The surface this nanobody covers is a patch of helices and adjoining loops, where small hydrophobic side chains lie among charged and polar ones. It belongs to the PqqD family protein of the HPr-rel-A system from Sphingobium subterraneum.

The target sequence, which may be one domain of the protein: MTHYRPAGKDALVVRSLDGFTLLYHRPSGQTHLVASPVPEIIQVLQKVDADISTLYEVLAHDFDLGDRAEAIAELTHHVDALVALGLIRPA

The starting nanobody: QVQLQESGGGLVQAGGSLRLSCAASGSNTDFVLMTWYRQAPGKQREWVATMTSSGNTNYASSVEGRFTLSRDNAKNTVYLQMNSLKPEDTAVYYCNLYRPNEDYWGQGTQVTVSS

Residues are numbered sequentially along each chain, not by an antibody scheme, and all changes are to the binder, whose three binding loops are CDR1, CDR2 and CDR3. Every structure here is computed, and every outcome comes from comparing modelled interfaces rather than from measurement.

## Step 1: A polar residue in CDR1

What does Val32Gln do to the starting design? Predicted binding is sharply reduced. The valine rests against the target's Val58 and His61, while the glutamine variant cannot be placed reliably. A longer, polar side chain probably fits poorly against that partly hydrophobic spot.

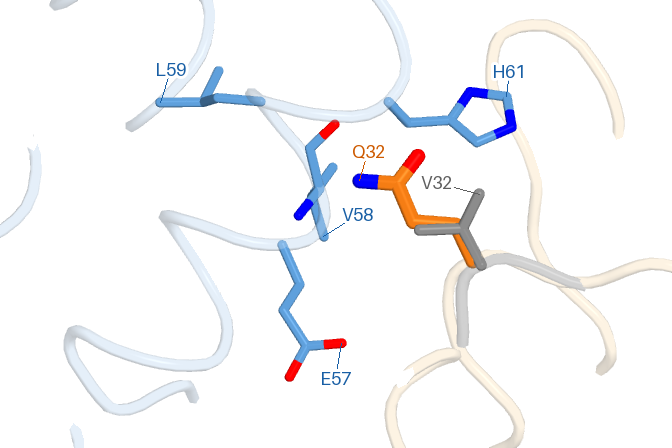
Val32Gln laid onto the earlier pose near target Val58 and His61, with the old side chain gray, the new one orange and target residues blue. Throughout, dashed lines are the polar contacts of just the one model drawn; the text goes by what most predictions agree on, which may be fewer bonds.

## Step 2: Two neighbours in CDR3

How does Pro100Leu + Asn101Arg fare? Predicted affinity increases, and this becomes the current lead. Leucine keeps the proline's contact with target His61 but drops Asp62, which the arginine now grazes; the asparagine had no steady partner. The backbone of binder Ser54 also gains a hydrogen bond to target Glu57. Neither change can be credited alone.

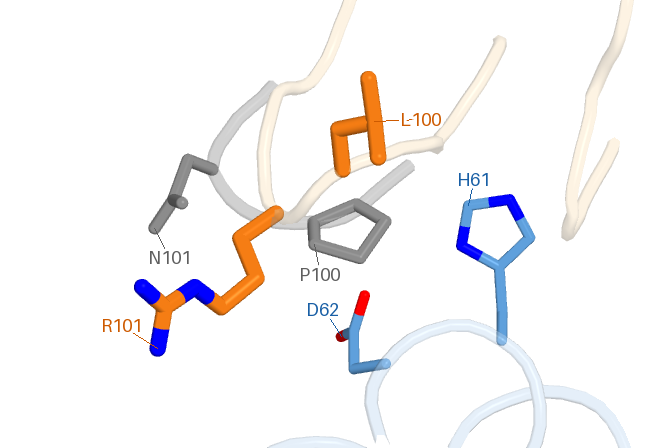
Pro100Leu + Asn101Arg beside target His61 and Asp62.

## Step 3: Bulk in two loops

And Thr52Leu + Leu100Tyr? The pair is predicted to impair binding severely. In the lead, CDR2's Thr52 touches target Thr54 and hydrogen-bonds to Glu57, while binder Leu100 meets target His61. The variant has no dependable pose. Leucine lacks threonine's hydroxyl, which may be part of the cost.

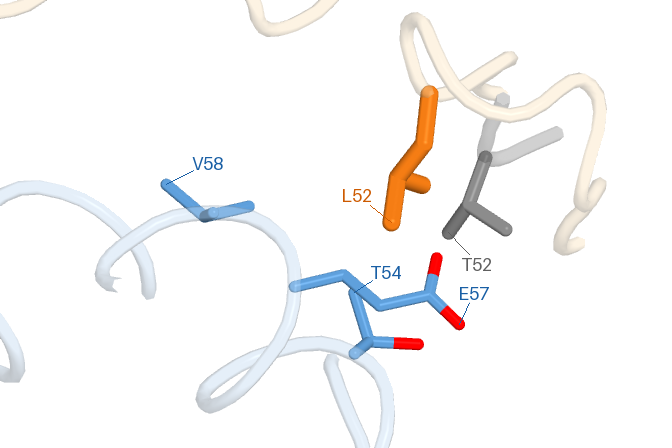
Thr52Leu with target Thr54, Glu57 and Val58.

## Step 4: A ring in CDR2

What happens with Asn58Tyr? Predicted affinity decreases steeply. The asparagine hydrogen-bonds to target His3 and Thr54, and with tyrosine no convincing complex emerges. The ring may be too large for a site that suits a compact amide.

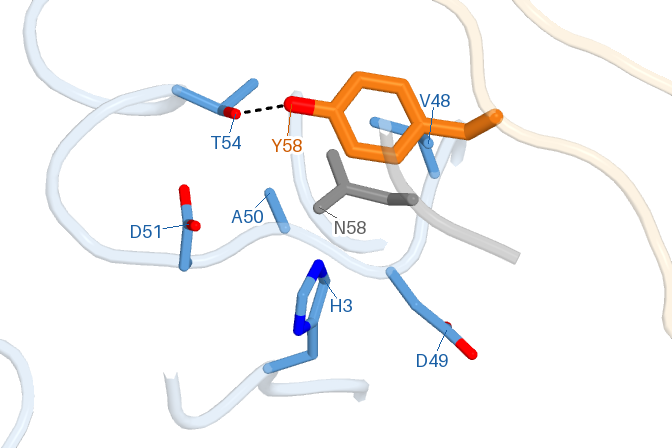
Asn58Tyr among target His3, Asp49 and Thr54.

## Step 5: One ring in, one ring out

Does Asn56His + Tyr98Gly make a difference? Predicted binding is essentially unchanged, so the lead stays. In CDR2, histidine trades the asparagine's hydrogen bond to target Glu57 for one to Asp51. In CDR3, glycine gives up the tyrosine's packing against target Lys47, but the backbone of binder Arg99 bonds to that lysine, and binder Leu100 moves from target His61 to Glu40 and Gln43. Gains and losses appear to cancel.

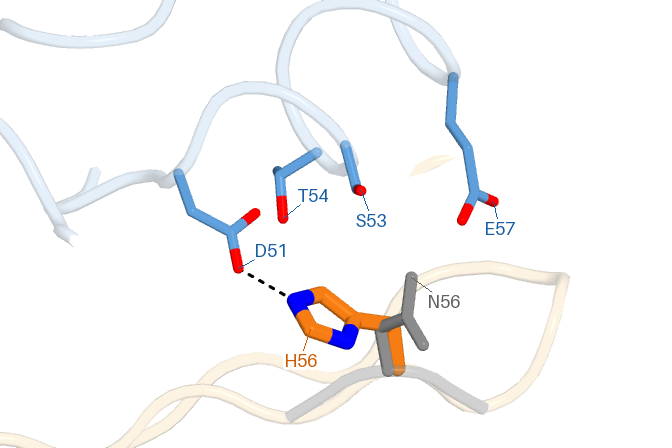
Asn56His near target Asp51, Ser53 and Glu57.

## Step 6: An aromatic and an amide in CDR3

What comes of Leu100Tyr + Arg101Asn? Predicted binding is reduced. The leucine's contact with target His61 gives way to a tyrosine that only skims Asp62, and residue 101 shifts its faint touch from Asp62 to Gln43. The backbone bond from binder Ser54 to target Glu57 also goes, suggesting a looser fit beyond CDR3.

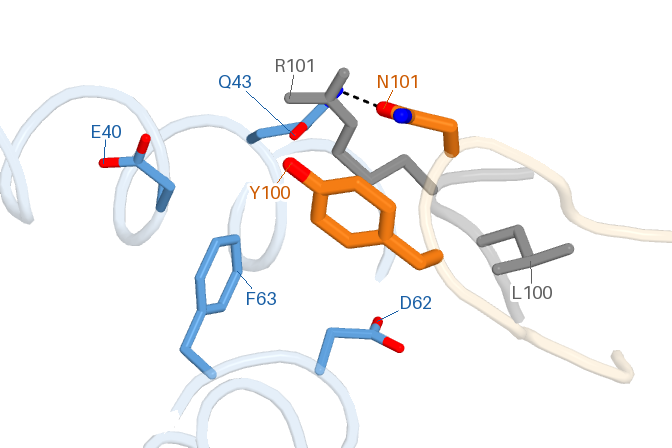
Leu100Tyr + Arg101Asn near target Gln43 and Asp62, with the old binder laid onto the new pose.

## Step 7: Small adjustments in CDR1 and CDR2

How about Val32Ala + Ser54Thr? Together they are predicted to improve binding, and both are carried forward. Alanine still touches target Val58 and His61, and threonine keeps the serine's side-chain bond to target Glu57, though not its backbone bond.

The pose shifts as well. Binder Asp30 and the backbone of Phe31 now hydrogen-bond to target His61, while binder Leu100 leaves that histidine and binder Thr52 and Asn58 let go of target Thr54. The smaller alanine may let CDR1 settle closer, though its effect is not isolated.

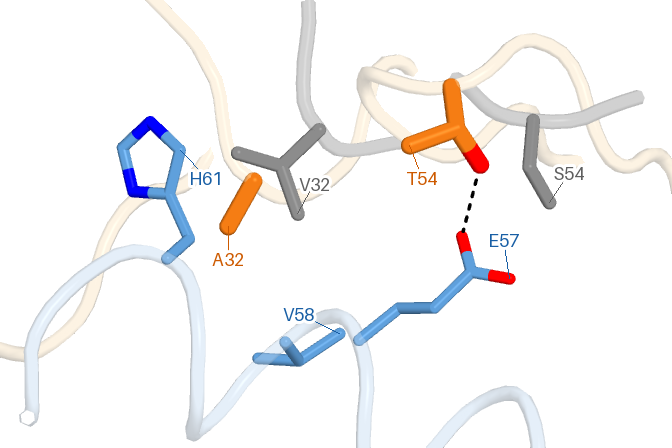
Val32Ala + Ser54Thr against target Glu57, Val58 and His61.

## Step 8: A longer amide and a lysine

What is the effect of Asn56Gln + Tyr98Lys? Predicted affinity falls far below the current lead's. Asn56 had bonded to target Glu57, and Tyr98 had lain against target Gln43 and Lys47; the variant's placement is uncertain. Since glycine at 98 was tolerated in an earlier pairing, a positive charge beside Lys47 may matter more than the missing ring.

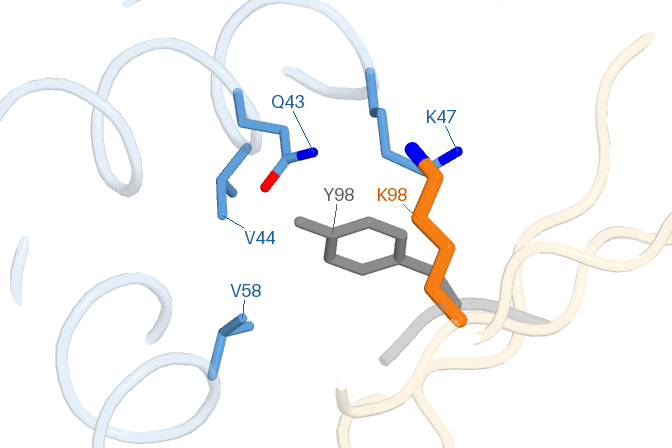
Tyr98Lys laid onto the earlier pose, near target Gln43, Lys47 and Val58.

## Step 9: Two tyrosines in CDR3

Where does Asn96Tyr + Arg99Tyr take the design? Predicted binding is greatly reduced. In the lead, Asn96 hydrogen-bonds to target Lys47, and Arg99 just reaches target His61 and Asp62. The two rings leave no trustworthy pose, perhaps because they crowd the interface or reshape the loop.

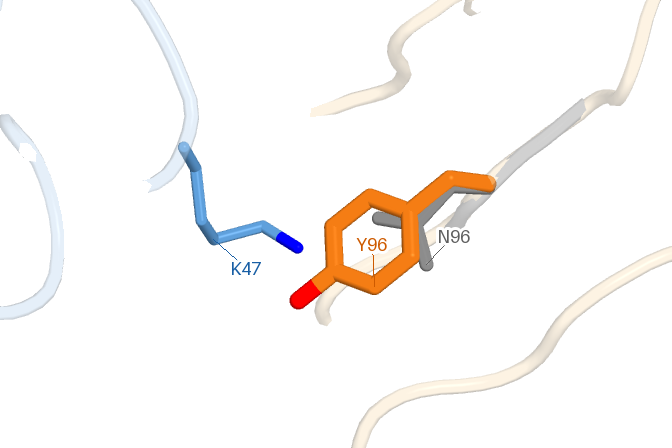
Asn96Tyr laid onto the earlier pose beside target Lys47.

## Step 10: Isoleucine and histidine

How does the model respond to Thr52Ile + Leu100His? Predicted affinity decreases. Isoleucine packs against target Thr54 and Val58 but cannot make threonine's hydrogen bond to Glu57. Histidine keeps the leucine's contacts with target Asp62 and Phe63, adding a hydrogen bond but losing Glu40. Binder Ala32 also comes away from the target, so the new contacts seem not to repay the lost ones.

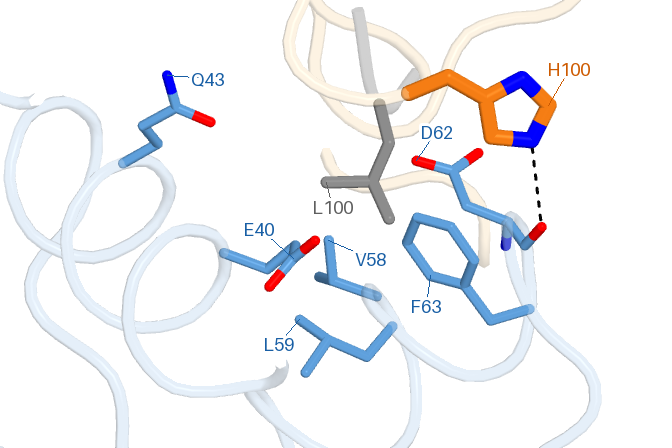
Leu100His with target Glu40, Asp62 and Phe63.

## Step 11: Moving CDR1's ring

What about Phe31Thr + Leu33Phe? This is predicted to impair binding heavily, and no clear pose results. Phe31 had bonded to target His61 through its backbone, while Leu33 sat against target Val58. Threonine could in principle keep a backbone bond, so altered loop shape or excess bulk at 33 are plausible causes.

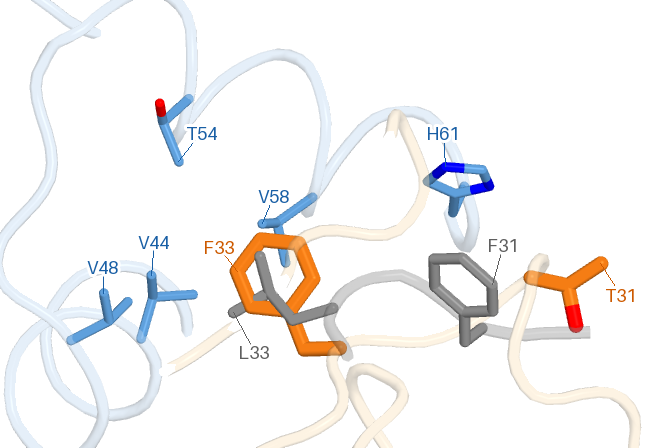
Phe31Thr + Leu33Phe near target Val48, Val58 and His61.

## Step 12: A charge at position 100

What does Leu100Lys do alone? Predicted binding is improved, giving a new lead. Lysine retains the leucine's backbone bond and packing with target Asp62 but releases Glu40 and Phe63. Next door, binder Arg101 gains packing against target Glu40 and Gln43, plus a backbone bond to Gln43. A positive charge likely suits this acidic region, and the flexible chain may leave the arginine more room.

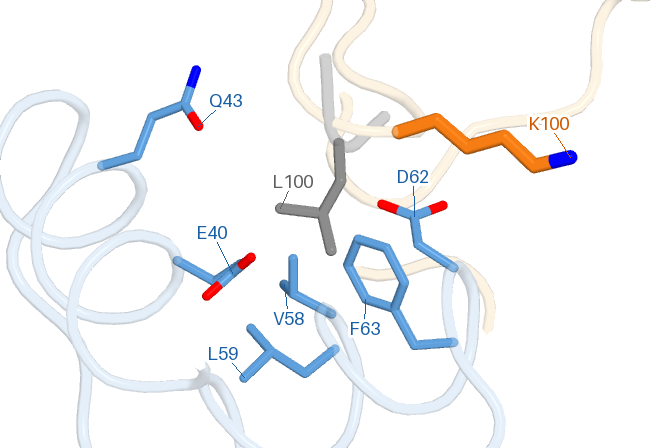
Leu100Lys among target Glu40, Gln43, Asp62 and Phe63.

## Step 13: Proline and asparagine

How does Leu33Pro + Lys100Asn compare? Predicted affinity drops drastically. The old residues met target Val58 and Asp62 respectively, and the variant finds no reliable position. Proline may distort the end of CDR1 while asparagine removes a useful charge, but the two effects cannot be separated.

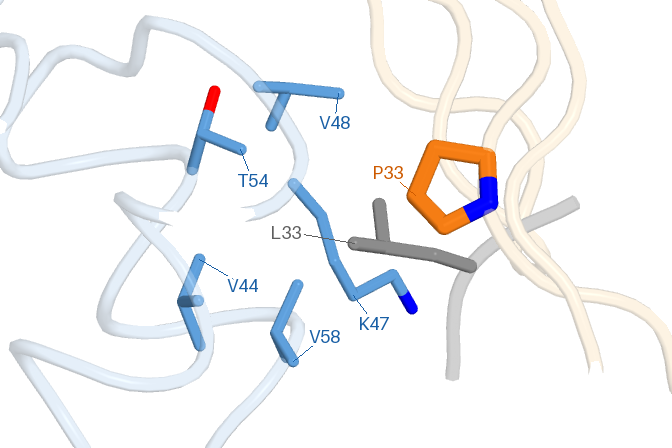
Leu33Pro facing target Val44, Val48 and Val58.

## Step 14: From acid to amide

Does Asp30Asn matter? It is predicted to impair binding. This CDR1 aspartate packs against target His61 and hydrogen-bonds to it, whereas asparagine makes only glancing contact. The two are nearly the same size, which points to the carboxylate as the better partner for the histidine.

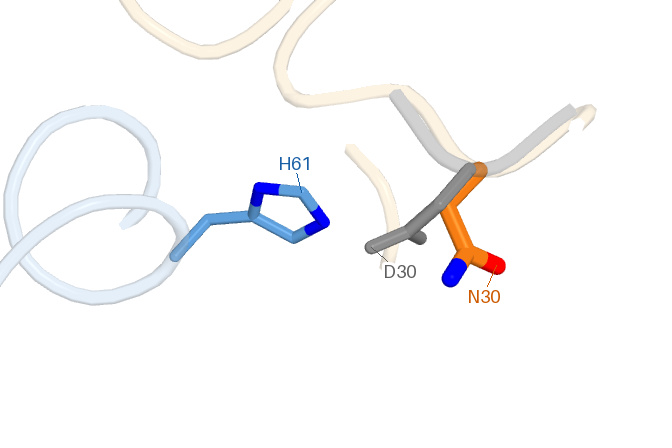
Asp30Asn next to target His61.

## Step 15: Valine and arginine

What follows from Ala32Val + Lys100Arg? Predicted binding is strongly reduced. Valine touches target Val58 and His61 as alanine does, yet binder Asp30 and Phe31 lose their hydrogen bonds to that histidine. Arginine scarcely reaches target Asp62, losing the lysine's backbone bond. This fits the idea that a small residue at 32 lets CDR1 approach, though either change could contribute.

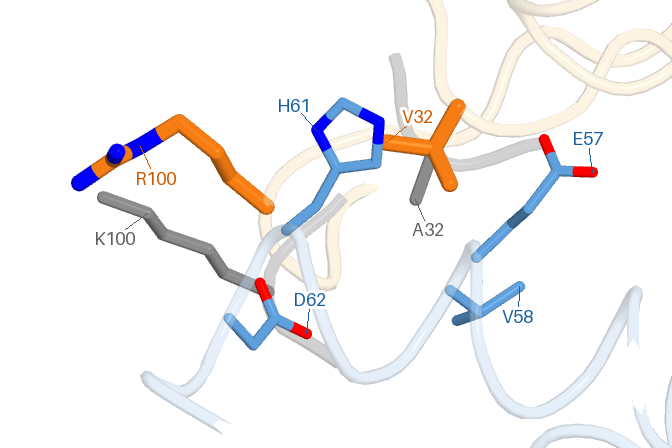
Ala32Val + Lys100Arg with target Val58, His61 and Asp62.

## Step 16: Exchanging two arginines

How does Arg99His + Arg101Asn turn out? Predicted affinity decreases. Histidine turns a faint contact with target Asp62 into a hydrogen bond. Asparagine, however, keeps only packing against target Gln43, where Arg101 also had hydrogen bonds to it, a salt bridge with Glu40 and contact with Phe63. Those losses probably outweigh the gain.

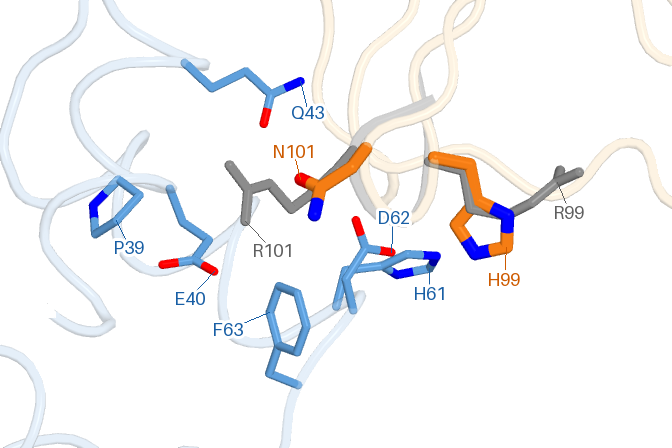
Arg99His + Arg101Asn near target Glu40, Gln43, Asp62 and Phe63.

## Step 17: An amide at position 52

What does Thr52Asn bring? Predicted binding is reduced by a wide margin. Asparagine still hydrogen-bonds to target Glu57 and adds a bond to target Thr54, but loses threonine's packing against the glutamate. Binder Phe31, Tyr37 and Asn56 all lose hydrogen bonds. Threonine's branched shape seems to matter along with its polarity.

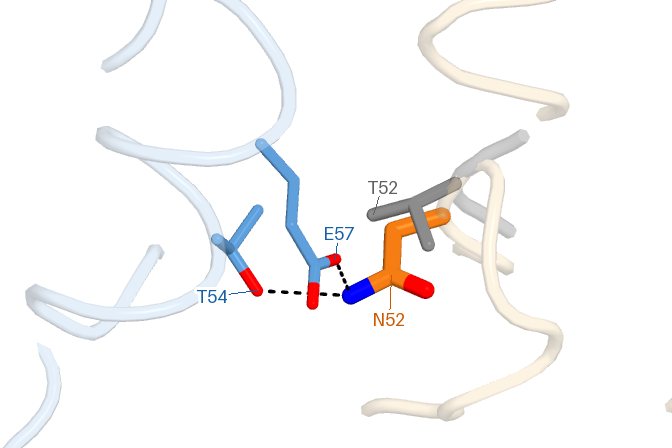
Thr52Asn beside target Thr54 and Glu57.

## Step 18: Smaller, polar side chains

And Leu33Ser + Tyr98Gln? A large decrease in predicted affinity follows, with no well-defined pose. In the current lead, both residues touch target Val58, and the tyrosine also engages Gln43 and Lys47. Replacing both plausibly strips the hydrophobic cover from that valine.

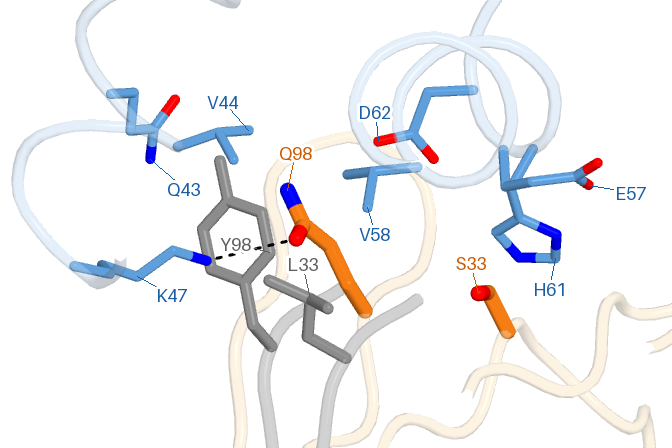
Leu33Ser + Tyr98Gln around target Gln43, Lys47 and Val58.

## Step 19: Proline in CDR2

What does Thr50Pro change? Predicted binding stays about level, and the change is not kept. Proline rests on target Val48 as threonine does. Binder Asn58 loses its bond to the backbone of target Asp49, and binder Arg101 its packing against target Gln43, apparently at little cost.

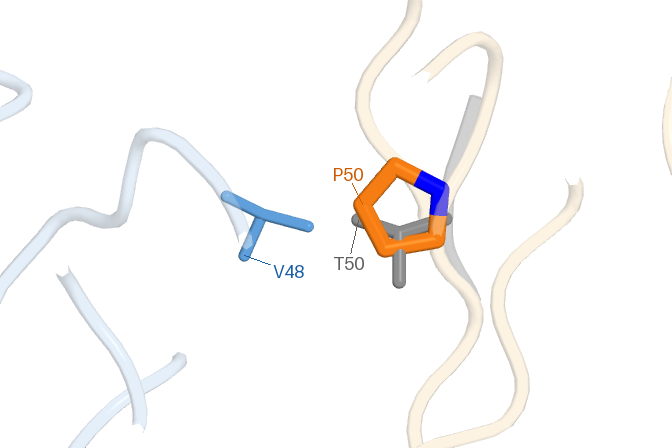
Thr50Pro against target Val48.

## What the predictions favor

The best design is the lead from step 12, which carries Val32Ala + Ser54Thr + Pro100Lys + Asn101Arg and is predicted to bind far better than the start.

Its sequence: QVQLQESGGGLVQAGGSLRLSCAASGSNTDFALMTWYRQAPGKQREWVATMTSTGNTNYASSVEGRFTLSRDNAKNTVYLQMNSLKPEDTAVYYCNLYRKREDYWGQGTQVTVSS

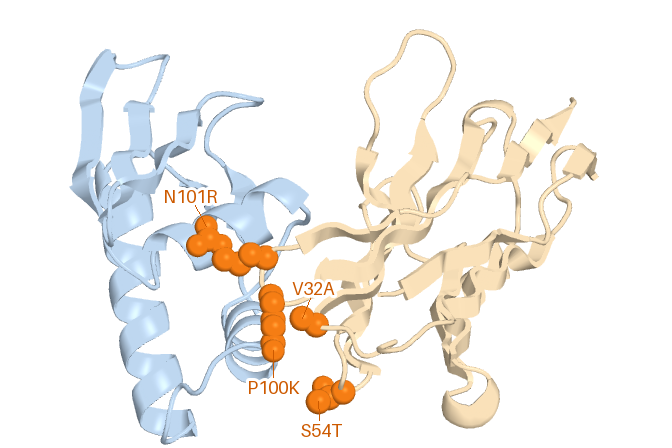
The whole final complex, with the target pale blue, the binder pale orange and side chains that differ from the start as orange spheres.

In this confidently modelled interface, the target's Val48 and Val58 are covered by binder Ala32, Leu33, Trp47, Thr50 and Tyr98. Target Lys47 is held by hydrogen bonds from binder Tyr37 and Asn96 and a salt bridge from Asp103.

Around that centre, the predictions favor an aspartate at binder position 30 and a small nonpolar residue at 32, both facing target His61. Target Glu57 is best served by compact hydrogen-bond donors: binder Thr52, Thr54 and Asn56. In CDR3, lysine at 100 and arginine at 101 suit the target's acidic Asp62 and Glu40.

Single changes argue against glutamine at binder position 32, tyrosine at 58, and asparagine at 30 or 52. Paired changes caution, less directly, against replacing Leu33, putting lysine at 98 or adding tyrosines to CDR3. An extra hydrogen bond is no guarantee of higher predicted affinity, so judge each side chain by what happens to the contacts across all three loops.